Designing a small helical binder for a Xanthomonas rhodanese-like protein

Our target is a rhodanese-like domain-containing protein from Xanthomonas, possibly just one domain of it: MSQSHTDEFLRAATDARIRITAVSPGKAKQLVADGAVLLDVREWDEYEAGHIEDAQICSRDHLKDAVSLLSPDKPSLIICYCGGGNQGALAADALQQLGYDQVRSIEGELRQYRKANP

Our starting binder is a miniprotein of 82 residues: SPRDIFEKLFNEAKKMLEEAEEKGVVKRDVRPYMMYYEILKKREEYFKENLPEELFKKLQNFLETVEKLKEKLKEEEEEERQ

Predicted complex (target, then binder):
Amino acid sequence: MSQSHTDEFLRAATDARIRITAVSPGKAKQLVADGAVLLDVREWDEYEAGHIEDAQICSRDHLKDAVSLLSPDKPSLIICYCGGGNQGALAADALQQLGYDQVRSIEGELRQYRKANP
Amino acid sequence: SPRDIFEKLFNEAKKMLEEAEEKGVVKRDVRPYMMYYEILKKREEYFKENLPEELFKKLQNFLETVEKLKEKLKEEEEEERQ
Repeated sequence: MSQSHTDEFLRAATDARIRITAVSPGKAKQLVADGAVLLDVREWDEYEAGHIEDAQICSRDHLKDAVSLLSPDKPSLIICYCGGGNQGALAADALQQLGYDQVRSIEGELRQYRKANP
Repeated sequence: SPRDIFEKLFNEAKKMLEEAEEKGVVKRDVRPYMMYYEILKKREEYFKENLPEELFKKLQNFLETVEKLKEKLKEEEEEERQ
């Protein structure tokens, strides 16, 4: 039962990655410096323990309710990340399905971002 | 609209907060209201400019209440470590 849910999750993540664009940690840092909205899609405990500077917390399950607040007046470029798994790509895909045109995930997520940008 | 977005987020957060206040302790399943607190707090100035004063005051009261609960949670974590 739990392995079946894991397989469905991984399949959904694979499908999401086909539809979205991932960027390198360095490119992500550049885009944020240029005004992109940076979303941490992990849970509160993970965010509180440490997150990318200027990232806004909004777990994936709450994006639909909160994303309109998280969008700035500038264009809709949004960068999503999680700790090291698939939630960042899934979040980016969900935002695209809600009509956000310019969404990215970070290749390697927070784990690689920290290595590239200590 | 700003009012609609606020009411959605605030109503969810308020339910969770009222349950915590009833028990006088903030732990376990109340962590989603902390996420809503952070979202609302980072946009406090936006809401100051875009909500009627009455609703903005409700937001401020909610933020204050959560700050007090955060302090309670810190105290409990320190006690558990000792």

The site on the target includes W44, D45 and Y47 in one helical stretch and D65, A66, S68, L69 and L70 in another, with I57, C58, S59, H62 and S71 in loops. Every structure and every effect on binding here comes from a prediction model, and none is measured.

We compare each variant with the current lead, the best design so far. At first that is the starting binder, which the model cannot place on the target with confidence.

We begin with E38D and R43E, both in the binder's second helix, and the variant scores below the starting design. One substitution shortens an acidic side chain and the other reverses a positive charge. There is no reliable pose before or after, so contacts cannot explain the drop.

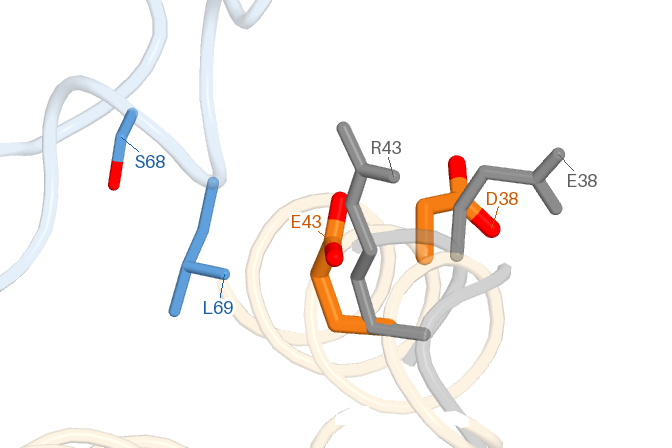
E38D and R43E with target S68 and L69, the old binder laid onto the new pose; old side chains are gray, new ones orange and target residues blue. Dashes in these pictures mark polar contacts in a single prediction; the text counts only contacts that most of the models share.

I39D with R43Q is disfavored by the calculation. In the same helix, a hydrophobic side chain becomes acidic and an arginine becomes neutral. The placement stays uncertain, and we keep the starting design.

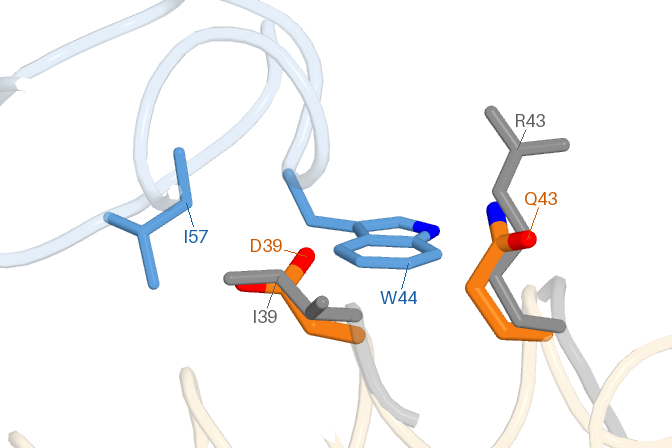
I39D and R43Q with target W44 and I57, the old binder laid onto the new pose.

With M35R and E38M, the variant is less likely to bind, by the model. The second helix gains a positive charge and loses a negative one, but again there are no trustworthy contacts to interpret.

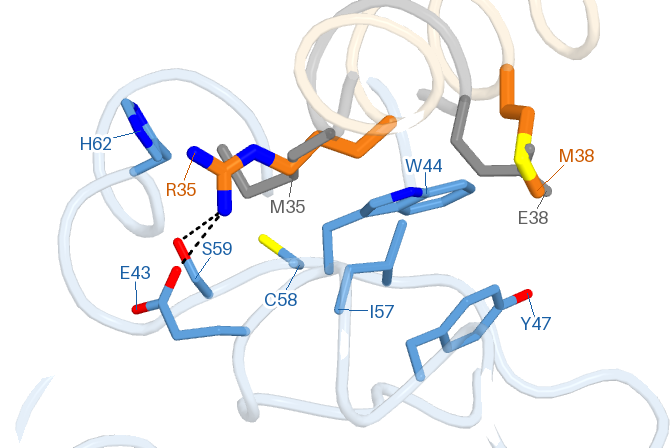
M35R and E38M with target residues including W44, Y47, I57 and H62.

Next come K8R in the first helix and Y36F in the second, and the modelled interaction gets much stronger. A confident pose appears, in which the binder's R8 forms a salt bridge with target D65 and its F36 rests against target H62. Arginine offers a carboxylate a broad hydrogen-bonding group, while phenylalanine has no hydroxyl to bury. Either could help, and we cannot divide the credit. This variant becomes the current lead.

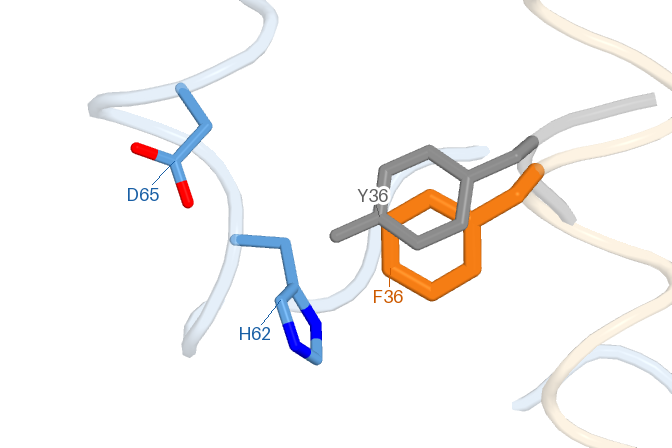
Y36F with target H62 and D65.

R31F together with M34R scores far below that lead. In the lead's second helix, R31 makes salt bridges with target D45 and E48, and M34 lies against target W44. The variant removes the charge from the first position, puts one on the second, and loses the confident pose. This pair alone cannot tell us which change matters.

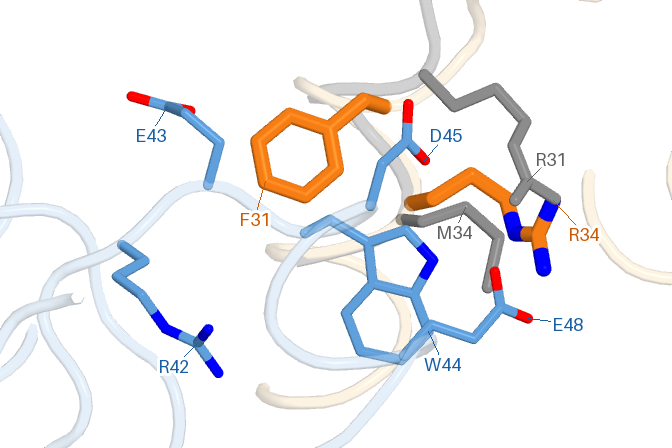
R31F and M34R with target residues including W44, D45 and E48, the variant laid onto the earlier design's pose.

R28E with M35R is predicted to destabilize the complex greatly, leaving no dependable pose. The binder's R28 only grazes target D45, though a glutamate there might be repelled. Its M35 nestles among target W44, I57, C58, S59 and H62, where a charged side chain could be costly to bury. Both explanations are plausible.

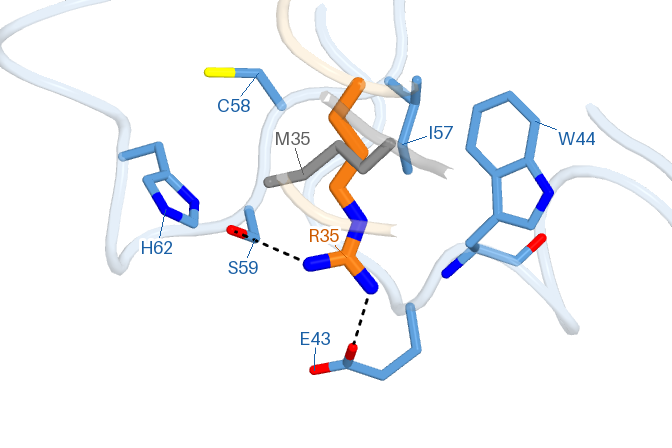
M35R with target residues including W44, I57, C58, S59 and H62.

For E38D and R43I, the modelled interaction gets much weaker, and the placement is again uncertain. In the lead, the binder's E38 leans on target W44 and I57. Its R43 hydrogen-bonds to target Q56 and the backbone of L69, and also packs against L69. Aspartate has less reach than glutamate, and an isoleucine side chain cannot donate hydrogen bonds, so both positions may lose something.

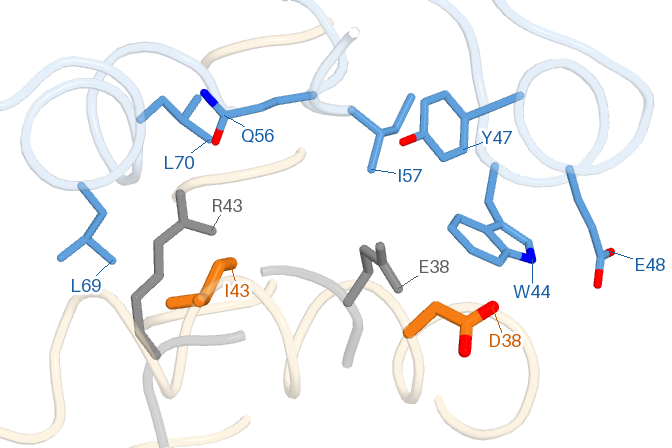
E38D and R43I with target residues including W44, Q56, I57 and L69, the variant laid onto the earlier design's pose.

D29E and M35L make the binder far less likely to bind, by the model. Both look conservative, yet the confident pose disappears. The binder's D29 only brushes target D45, so suspicion falls on M35, whose flexible chain may fit between target W44 and H62 better than a branched leucine. That remains an inference, since both residues change.

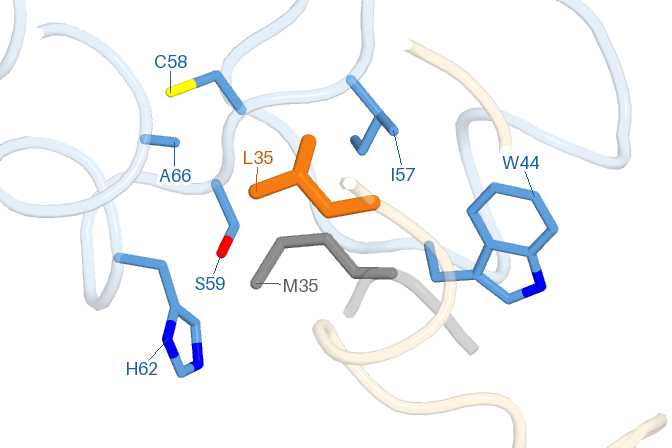
M35L with target W44, I57, C58, S59, H62 and A66.

The calculation strongly disfavors M35I with I39M, and finds no reliable pose. This exchange moves a branched side chain into the hollow that the binder's M35 fills, and replaces I39, which touches target C58. The composition is unchanged, which suggests that the shape at each position matters beyond hydrophobicity.

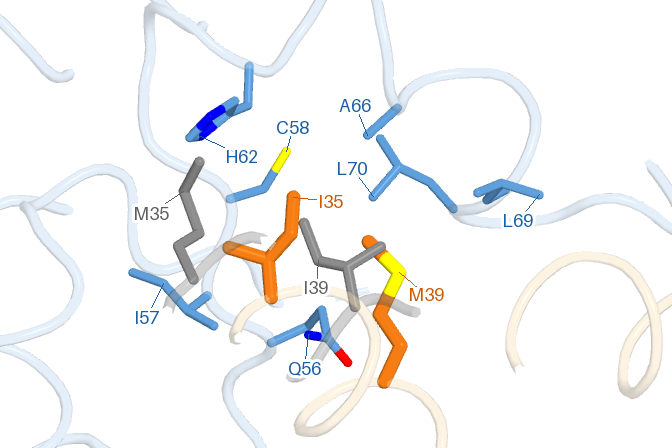
M35I and I39M with target residues including I57, C58, H62, A66 and L69.

M34R on its own scores far below the current lead. The binder gives up the methionine lying against target W44, and the pose becomes uncertain. Arginine can stack on tryptophan in other settings, but here a neutral, hydrophobic side chain seems to suit it better. This substitution could by itself account for the earlier result with R31F.

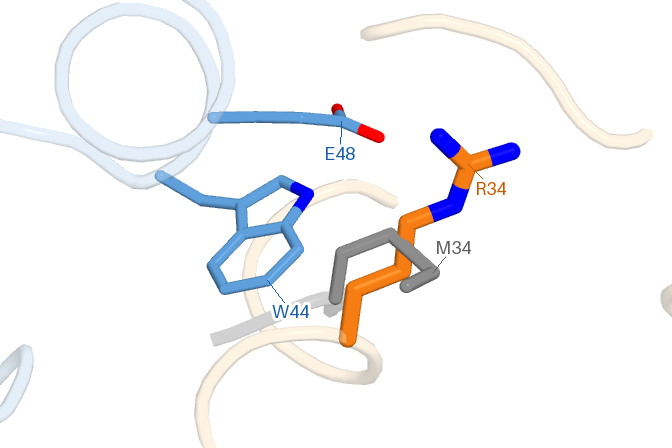
M34R with target W44 and E48.

P2L with R31F is predicted to stabilize the complex greatly. At the start of the first helix, P2 has no lasting contact, while L2 just reaches target L69. The binder's position 31 trades its salt bridges to target D45 and E48 for packing against W44 and D45, perhaps because a phenyl ring suits the exposed tryptophan.

Other contacts shift too. The binder's I5, P32 and M35 pick up target D65, H62 and A66 respectively, while L9 leaves D65 and A66, and I39 leaves C58. We cannot credit either substitution alone, but those salt bridges are evidently dispensable in the model. Both substitutions go into the current lead.

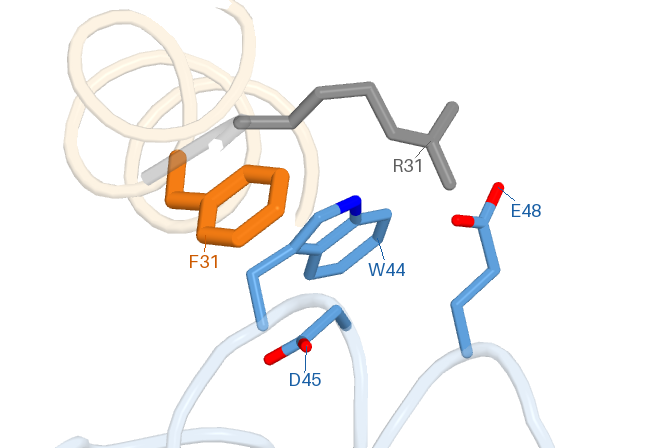
R31F with target W44, D45 and E48.

We try M34R in this new background, and the modelled interaction gets much weaker. Where M34 packs against target W44, R34 makes no persistent contact. The binder's F31 loses target D45, and M35 loses S59 and A66. New contacts from F31 to target I57 and I39 to Q56 apparently do not compensate. Methionine is now preferred to arginine in two backgrounds.

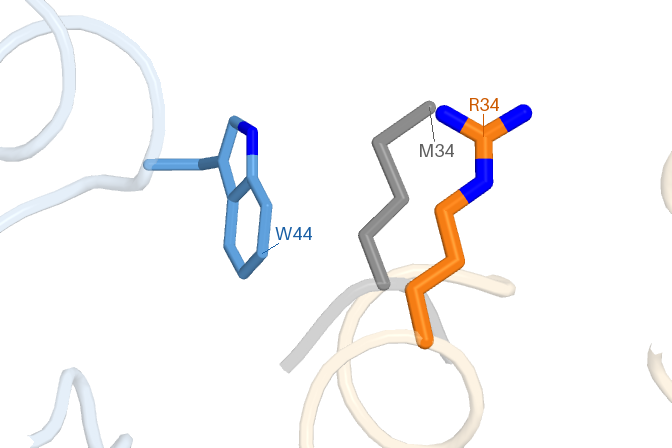
M34R with target W44.

K57E, in the binder's third helix, scores about level with the current lead. Neither side chain makes a lasting contact with the target, which probably explains why the charge reversal matters so little. We do not carry it forward.

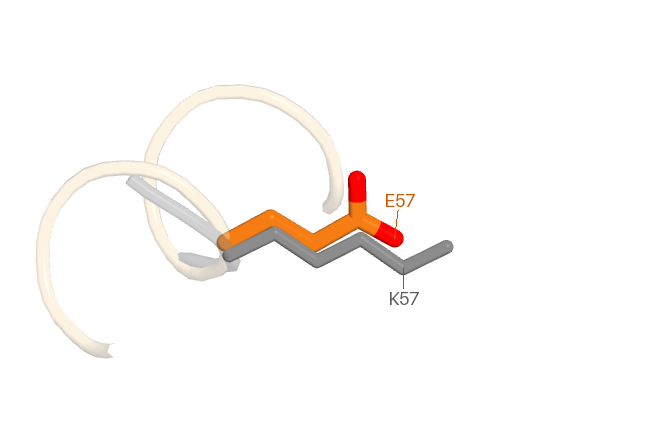
K57E, with no target residue close enough to be drawn.

F6M with P32L is heavily disfavored by the calculation. In the first helix, F6 only skims target L69, whereas M6 packs against it, and position 32 touches target H62 as either proline or leucine. The binder's L2 also settles against L69, and R43 gains a hydrogen bond to the backbone of target L70. However, F31 loses target D45 and M35 loses A66. Replacing the rigid proline may disturb how the second helix sits, though the contacts do not settle the cause.

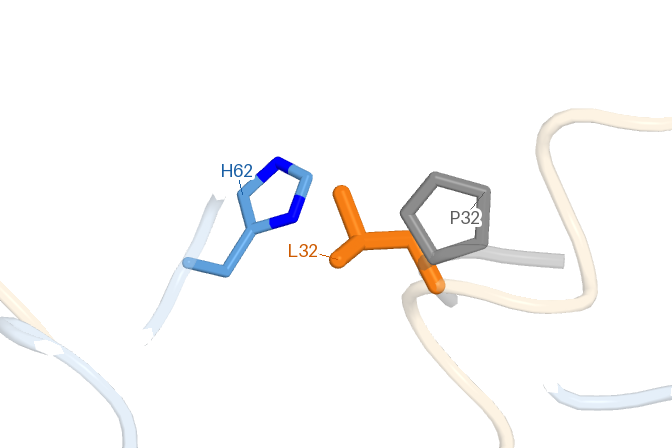
P32L with target H62.

With F31Y and I39M, the binder is less likely to bind, by the model. Its Y31 keeps the contacts with target W44 and D45, and M39 keeps A66, L69 and L70 while adding Q56. The binder's E38 gains a hydrogen bond to target Y47, and R43 a salt bridge with D73. Meanwhile M35 loses target A66 and E38 loses I57. The new polar contacts may not repay the lost packing, and the lead stands.

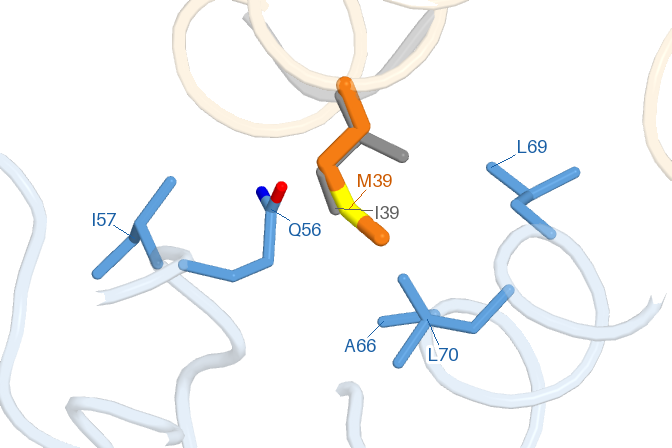
I39M with target Q56, I57, A66, L69 and L70.

A13S, in the first helix, scores above the current lead. Neither alanine nor serine makes a steady contact with the target. Elsewhere, the binder's R43 exchanges packing against target L70 for a hydrogen bond to its backbone. The effect is presumably indirect, and that bond is no sure explanation, since it also appears with F6M and P32L. We keep A13S.

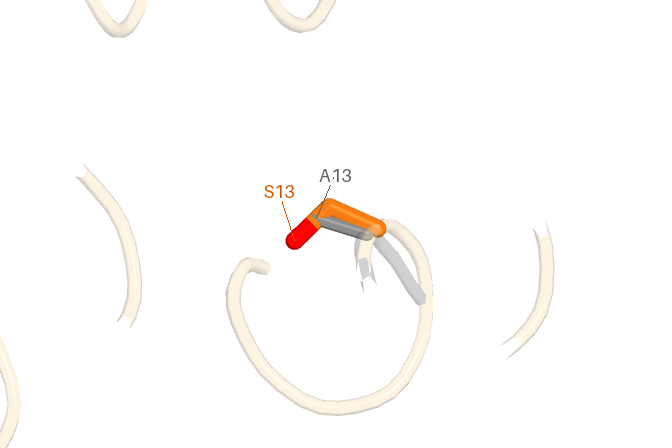
A13S, with no target residue close enough to be drawn.

The best design overall carries P2L, K8R, A13S, R31F and Y36F. It has a confident modelled interface and scores far above the start. Here is its sequence: SLRDIFERLFNESKKMLEEAEEKGVVKRDVFPYMMFYEILKKREEYFKENLPEELFKKLQNFLETVEKLKEKLKEEEEEERQ

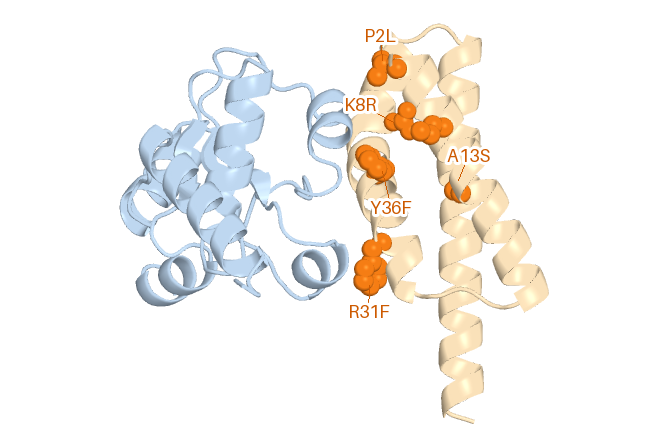
The whole final complex, with the target pale blue, the binder pale orange and side chains that differ from the start as orange spheres.

So what does this target want? The predictions favor a largely hydrophobic face on the binder's second helix. At its center, M35 reaches target W44, I57, C58, S59, H62 and A66. The binder's aromatic F31, flexible M34 and long E38 surround target W44, while P32 and F36 meet H62. Target L69 is covered by the binder's F36, I39 and L40, with I5 from the first helix. Arginines supply the polar anchors, R8 pairing with target D65 and R43 hydrogen-bonding to the backbone of L69 and L70.

The clearest thing to avoid, by the calculation, is arginine at binder position 34. The predictions also favor leaving M35, P32, E38, I39 and R43 alone, although these change only in pairs, so the evidence on each is weaker. Similar side chains are not automatically safe replacements, and extra polar contacts do not guarantee stronger predicted binding when packing is lost around them.